Reading side-chain changes in a minibinder against maize BSD2

A binder for this site has to cover aromatic and aliphatic side chains while accommodating the charges and backbone groups scattered among them, mostly on loops. The target is the chloroplast protein BUNDLE SHEATH DEFECTIVE 2 (BSD2) of Zea mays, and the binder is a helical protein of 91 residues. Every structure here, and every gain, loss or tie, is computed rather than measured.

Target sequence: ATENDQSAKKHQKVKSILCQDCEGNGAIVCTKCEGNGVNSVDYFEGRFKAGSLCWLCRGKREILCGNCNGAGFLGGFLSTFDETAQ

Starting binder: SVHRIRRLLRLFRKLVERYHKRRSERTRREIIRVLDELERIVREEYSGDDRRILIEILQELRKELSIASKKSYTVMINASRQFMRQVDEMN

Here is the predicted structure of the unmutated complex.
């Protein structure tokens, strides 16, 4: 029971913190189509028409989480995000 | 200047990440200045429907910046990529 035991108690380094922006999913429901995958109205002078694939998610209904880039978790103490800002 | 647009969008993404981590009026003003510069380039170098499309995507970015919710960061990142995609298709 020494410093090594103390290090072992820090086992995961909190490295598997679920990404708070997507709650671990790696993506969020596309806010422009609200998950429908298609535009509800014409956008950008009809470049993207109502009923056609959503201009932002391109039919995927979700957009990649910008915070974790799809991983669903953050690097813990390797990232300053959790320790410095919010 | 497709190259300049790409560089400005990289800066935009770095700034919105910074703003997401720590909100400050200084960072918000820097983001707005980058959006203004992008708009100036678009108005100078594009015309017709192409210009309108790009201007409207920039307006969506401004709108998301004003909302500034947790989801806004992800929306702005993805919309900036769509902006670049449209620029690439136009050139």
């Amino acid at each position: 029971a020494t410093e090594n035991d103390q290090s072992a108690k820090k086992h995961q380094k909190v490295k598997s913190i679920l990404c708070q922006d997507c709650e671990g999913n790696g993506a969020i429901v596309c806010t422009k189509c609200e998950g429908n995958g298609v535009n509800s109205v014409d956008y950008f002078e009809g470049r993207f028409k109502a009923g056609s694939l959503c201009w932002l998610c391109r039919g995927k209904r979700e957009i990649l989480c910008g915070n974790c880039n799809g991983a669903g978790f953050l690097g813990g103490f390797l990232s300053t995000f959790d320790e410095t800002a919010q | 200047s497709v190259h300049r647009i790409r560089r400005l969008l990289r800066l935009f993404r770095k700034l919105v990440e910074r703003y997401h981590k720590r909100r400050s009026e200084r960072t918000r003003r820097e983001i707005i200045r980058v959006l203004d510069e992008l708009e100036r380039i678009v108005r100078e170098e594009y015309s017709g429907d192409d210009r309108r499309i790009l201007i409207e995507i920039l307006q969506e970015l401004r709108k998301e910046l004003s909302i500034a919710s947790k989801k806004s960061y992800t929306v702005m990142i993805n919309a900036s990529r769509q902006f670049m995609r449209q620029v690439d298709e136009m050139n």

At the start, binder helix 3 faces target Lys32, Phe44, Glu45 and Arg47. Helix 4 runs from target Asp21 and Gly66, past Thr31 and Ile63, to Trp55 and Arg58. Each candidate is built on, and compared with, the best design so far, called the template.

The variant with Glu56Asn, Tyr73Arg and Arg85Trp is predicted to behave as a compromised binder. It removes like-charge pairings with target Glu45 and Arg58, and Arg73 adds a hydrogen bond to target Asn67. However, binder His20 and Gln82 lose their hydrogen bonds to target Asp21 and the Trp55 backbone, which may outweigh those gains.

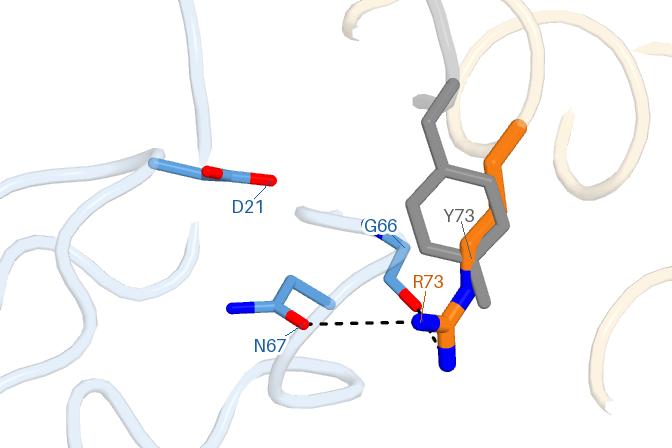
Tyr73Arg beside target Asp21, Gly66 and Asn67, with the old side chain gray, the new one orange and target residues blue. Dashes in these pictures mark polar contacts in a single prediction; the text follows the consensus of the predictions, so the two can differ.

With Lys21Arg, Val75Thr and Arg81Tyr, the modelled association seems to improve. Valine at position 75 only rests against target Thr31, whereas threonine, similar in shape, offers it a hydroxyl and forms a hydrogen bond. Neither Arg21 nor Tyr81 of the binder holds a lasting contact, so Thr75 is the likeliest contributor, though it is not tested alone. All three changes enter the template.

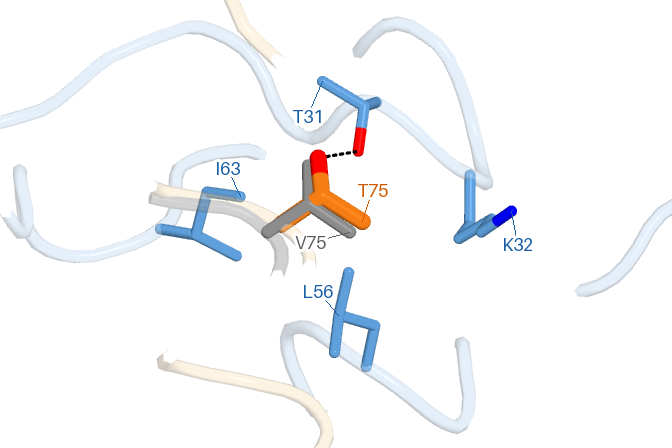
Val75Thr among target Thr31, Lys32, Leu56 and Ile63.

Think of Ile53Tyr, Glu56Ile and Lys71Tyr as a large downgrade to predicted binding. Tyr53 reaches target Phe44 and Phe48, but Ile56 gives up a hydrogen bond to the Phe44 backbone, and position 71 lets go of target Thr31. Binder Ile57, Glu60 and Ala79 also lose contacts with the target's aromatic rings, so the added bulk may displace existing packing.

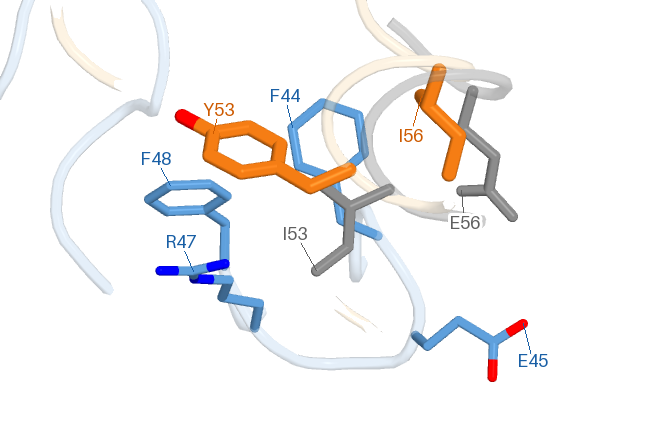
Ile53Tyr and Glu56Ile with target Phe44, Glu45, Arg47 and Phe48.

Modelling His20Ser, Asp50Trp and Arg85Trp suggests poorer binding. The short serine loses histidine's hydrogen bond to target Asp21, and Trp50 finds no stable partner. Trp85 lies against target Arg58 without arginine's repelling charge, but that apparently does not compensate. Binder Tyr73 also parts from target Gly66.

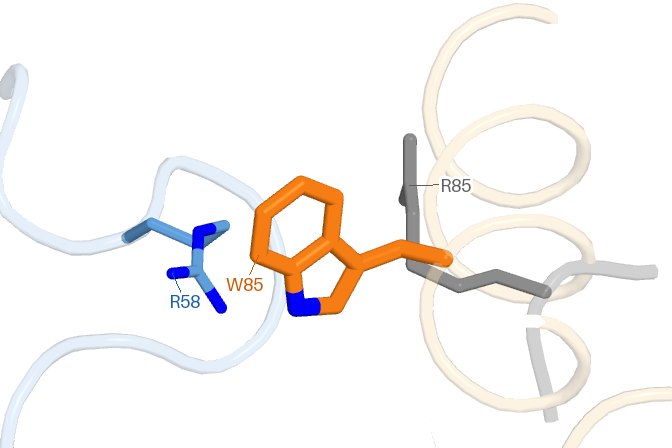
Arg85Trp beside target Arg58.

Glu60Phe, Arg85Asp and Gln86Glu, all within the binding region, probably disfavor binding in the prediction. The new acids form salt bridges with target Arg58 and Arg47. Phe60 touches target Lys32 and Trp55 but cannot pair with the lysine's charge, and the bridge from binder Glu64 disappears too. Leaving that lysine without either partner may offset the new pairs.

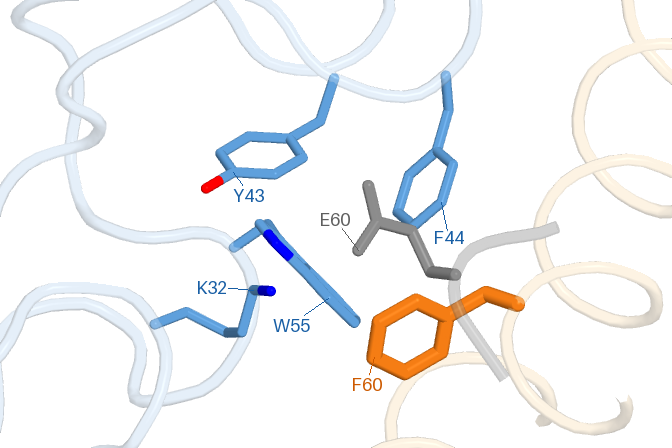
Glu60Phe with target Lys32, Tyr43, Phe44 and Trp55.

For Glu56Trp, Lys70Tyr and Thr74His, computed binding is far lower. Trp56 spreads across the target's aromatic residues, and His74 adds a hydrogen bond to target Asp21, while Tyr70 has no settled contact. The whole binder shifts, and its His20, Arg52 and Ile53 lose their former partners. A ring may be too large where the compact Thr74 fits against target Ile28, Ile63 and Cys65.

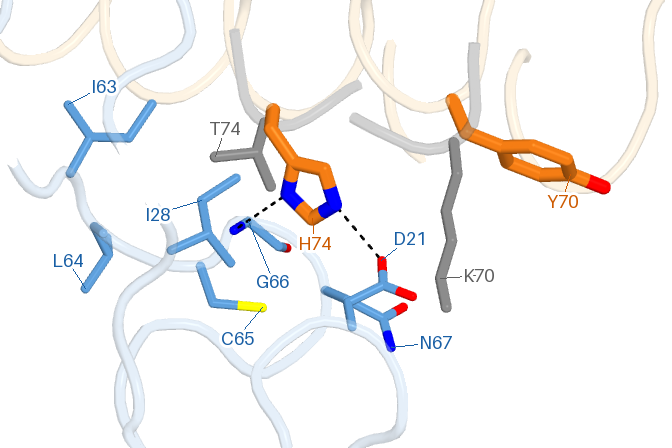
Thr74His and Lys70Tyr near target Asp21, Ile28 and Ile63 through Asn67.

The candidate carrying Glu56Asp, Lys71Asn and Arg85Gln is expected to be a severely compromised binder. Aspartate keeps a negative charge near target Glu45 yet, being shorter, loses the hydrogen bond to the target's Phe44 backbone. Asn71 no longer reaches target Thr31, while Gln85 trades repulsion for a hydrogen bond with target Arg58. These modest differences do not fully explain so large a drop.

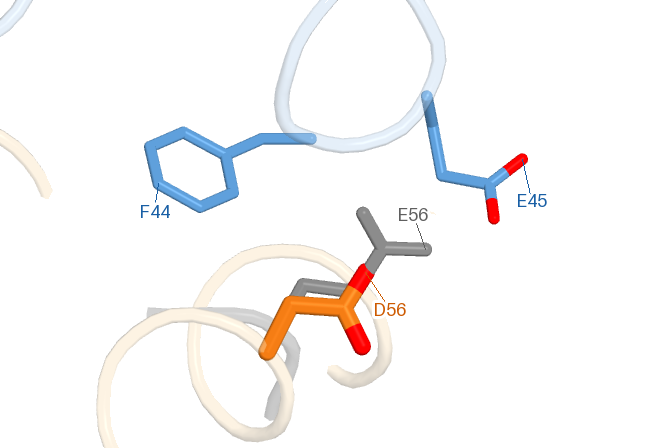
Glu56Asp beside target Phe44 and Glu45.

With Asp49Glu, Glu56Leu and Gln82Val, the predicted association appears stronger. The new leucine lies against target Phe44 and Glu45 with no charge to repel the latter. Val82 gives up a backbone hydrogen bond but touches both Trp55 and Leu56 of the target, and Glu49 makes no lasting contact. Nonpolar coverage plausibly helps, although isoleucine and tryptophan at binder position 56 appeared in much poorer candidates. The template takes all three changes.

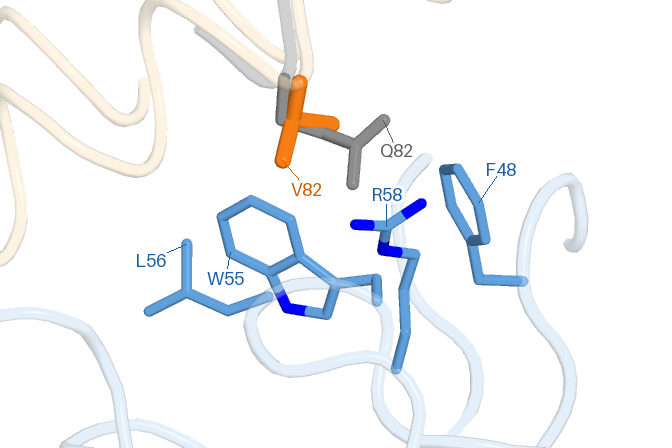
Gln82Val with target Phe48, Trp55, Leu56 and Arg58.

Read Lys70Tyr, Thr75Ile and Arg85Glu as a steep downgrade to modelled binding. Tyr70 rests on target Asp21 as lysine did, and Glu85 gains a salt bridge to target Arg58. Isoleucine, however, cannot hydrogen-bond to target Thr31, and binder Lys71 comes away from target Ile28 and Thr31. An attractive new charge pair does not guarantee a better interface.

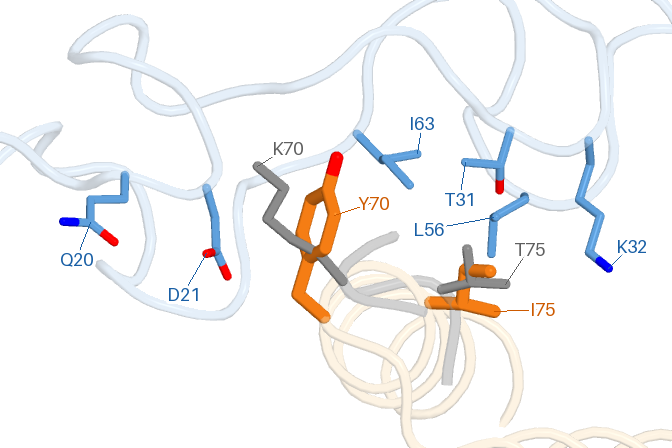
Thr75Ile and Lys70Tyr with target residues including Asp21 and Thr31.

Evaluating Glu64Asp suggests essentially unchanged predicted binding. The shorter acid still forms the salt bridge with target Lys32, so charge seems to matter more than reach here. The template keeps Glu64.

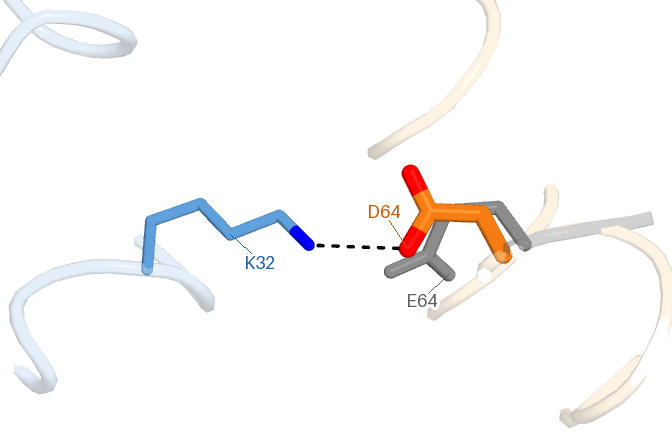
Glu64Asp beside target Lys32.

Gln86Glu, on binder helix 4, has a neutral influence on computed binding. A hydrogen bond to target Arg47 becomes a salt bridge, while contact with target Phe48 is lost. The two effects may cancel, and Gln86 stays.

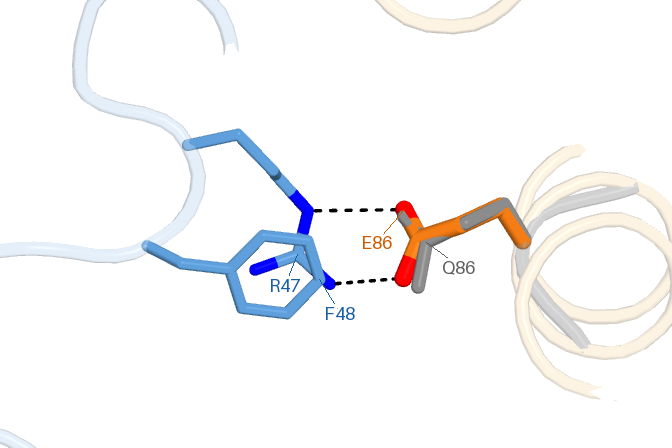
Gln86Glu beside target Arg47 and Phe48.

For Lys70Arg, Lys71His and Thr75Val, predicted binding is slightly lower. Arg70 forms a salt bridge with target Asp21, and His71 hydrogen-bonds to that aspartate and the target's Gly66 backbone. In exchange, binder His20 and Tyr73 lose their bonds to those same partners, and Val75 touches target Leu56 instead of bonding to Thr31. The new contacts seem largely to replace old ones.

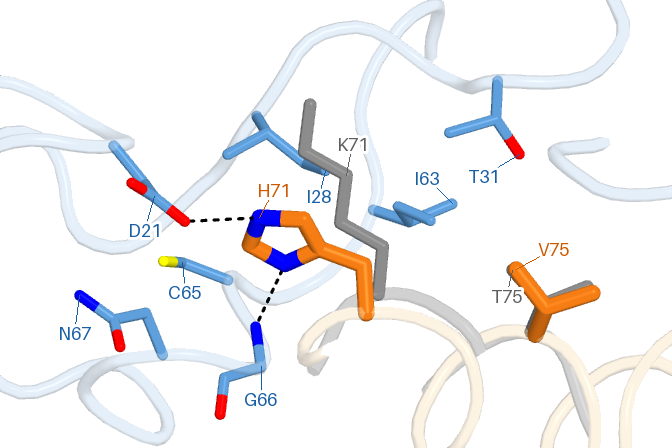
Lys71His and Thr75Val near target Asp21, Ile28, Thr31 and Gly66, with the old binder laid onto the new pose.

Variant Asn78Val behaves in the model as a binder equivalent to the template. Valine preserves the packing against target Leu56 and Ile63 but drops the hydrogen bond to the target's Leu64 backbone. That bond may bring little net benefit, since a polar group must shed water to make it. Asn78 is retained.

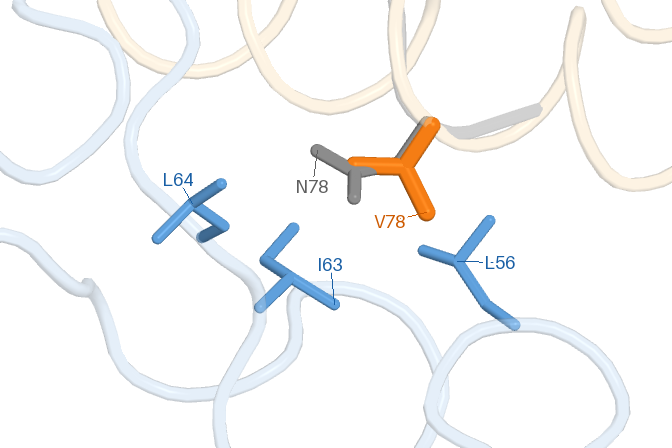
Asn78Val with target Leu56, Ile63 and Leu64.

With Thr75Asn, Ile77Thr and Gln86Trp, the computed association seems to deteriorate sharply. Asn75 still hydrogen-bonds to target Thr31, and Thr77 still touches target Gly66. Trp86 keeps contact with target Phe48 but loses the bond to Arg47, while binder His20, Arg52 and Ile53 lose interactions elsewhere. Preserving the bond at position 75 is evidently not enough when the wider fit is disturbed.

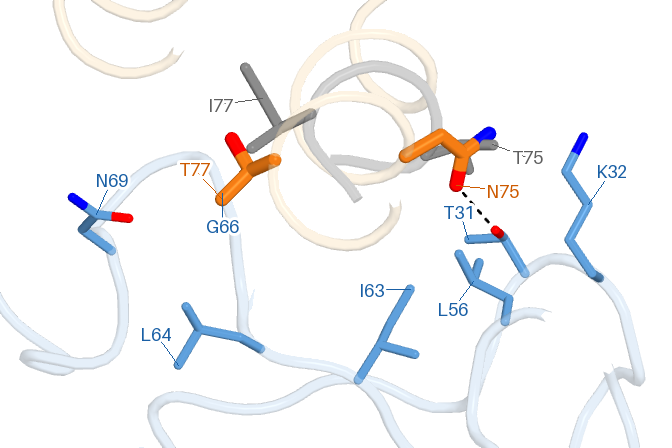
Thr75Asn and Ile77Thr with target residues including Thr31, Ile63 and Gly66.

Think of Arg52Ala, Ile57Ser and Asn78Tyr as neutral for predicted binding. Ala52 forfeits the salt bridge to target Glu45, Ser57 still meets target Phe44, and Tyr78 keeps the partners that asparagine had. A new bridge from binder Lys70 to target Glu23, and packing of binder Ile53 against target Phe44, may compensate. None of these changes is carried forward.

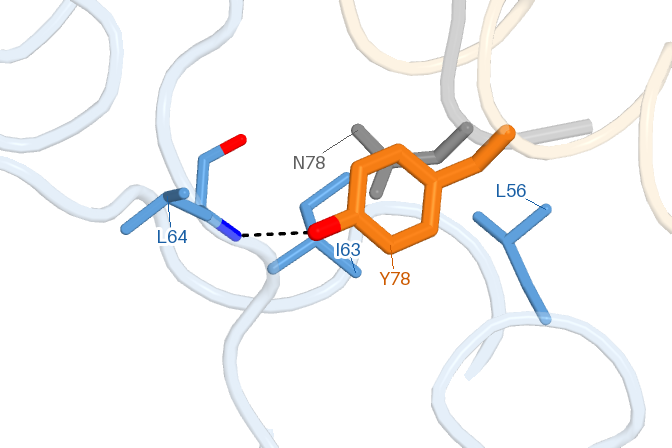
Asn78Tyr with target Leu56, Ile63 and Leu64.

Modelling Tyr73Phe suggests better binding. Without its hydroxyl, the ring loses the hydrogen bond to the target's Gly66 backbone and has no persistent contact left, while binder His20 gains packing against target Asn67. The contacts do not readily explain the gain, though the hydroxyl may have been costly to bury. Since the change is made alone, it earns the credit, and Phe73 joins the template.

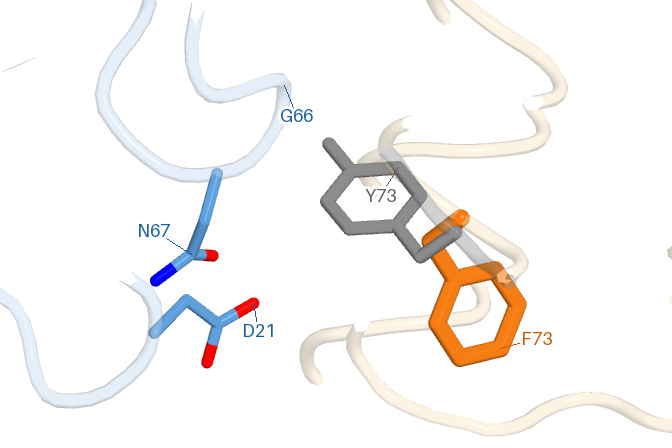
Tyr73Phe near target Asp21, Gly66 and Asn67.

For Leu56Lys, Glu60Val and Gln86Val, expected binding is steady. Lys56 keeps leucine's packing and adds a salt bridge to target Glu45. The valines retain contact with target Phe44 and Phe48 but surrender polar links to target Lys32 and Arg47. Gains and losses appear to balance, and the template stands.

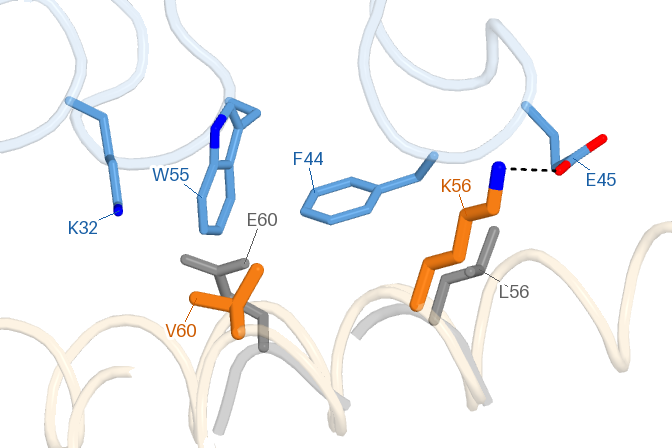
Glu60Val and Leu56Lys with target Lys32, Phe44, Glu45 and Trp55.

The best design overall carries Lys21Arg, Asp49Glu, Glu56Leu, Tyr73Phe, Val75Thr, Arg81Tyr and Gln82Val. It is predicted to bind far better than the start, with a confidently modelled interface.

Final binder: SVHRIRRLLRLFRKLVERYHRRRSERTRREIIRVLDELERIVREEYSGEDRRILILILQELRKELSIASKKSFTTMINASYVFMRQVDEMN

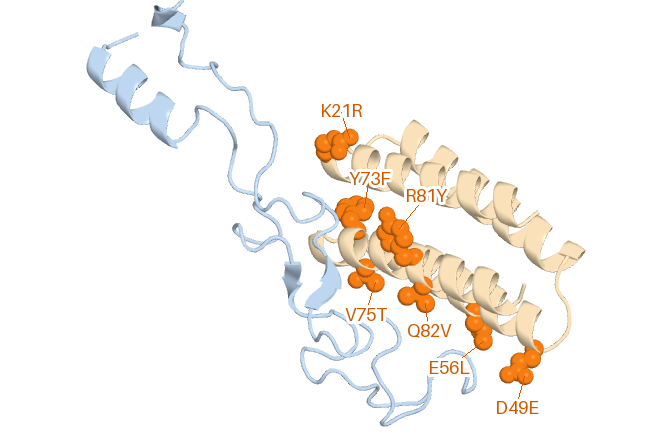
The final complex, with the target pale blue, the binder pale orange and side chains that differ from the start as orange spheres.

The predictions favor an interface carried by binder helices 3 and 4, with modest nonpolar side chains against the target's aromatic residues: leucine at 56 on target Phe44, and valine at 82 on target Trp55. They favor compact threonines at 74 and 75, bonding to the target's Gly66 backbone and Thr31, and phenylalanine over tyrosine at 73. Only that last preference rests on an isolated change. Around this core, the favored design keeps binder His20 by target Asp21, binder Lys71 by target Thr31, and acids at 60 and 64 by target Lys32.

There is latitude at binder position 64 for either acid, at 78 for valine or tyrosine, and at 86 for glutamate, while lysine at 56 is tolerated together with valines at 60 and 86. With the caution that grouped changes share the blame, the predictions argue against new rings at 53, 70, 71 and 74, and against replacing Thr75. They also give no support to removing binder Arg85 merely because it lies near target Arg58, since no candidate that does so comes out ahead.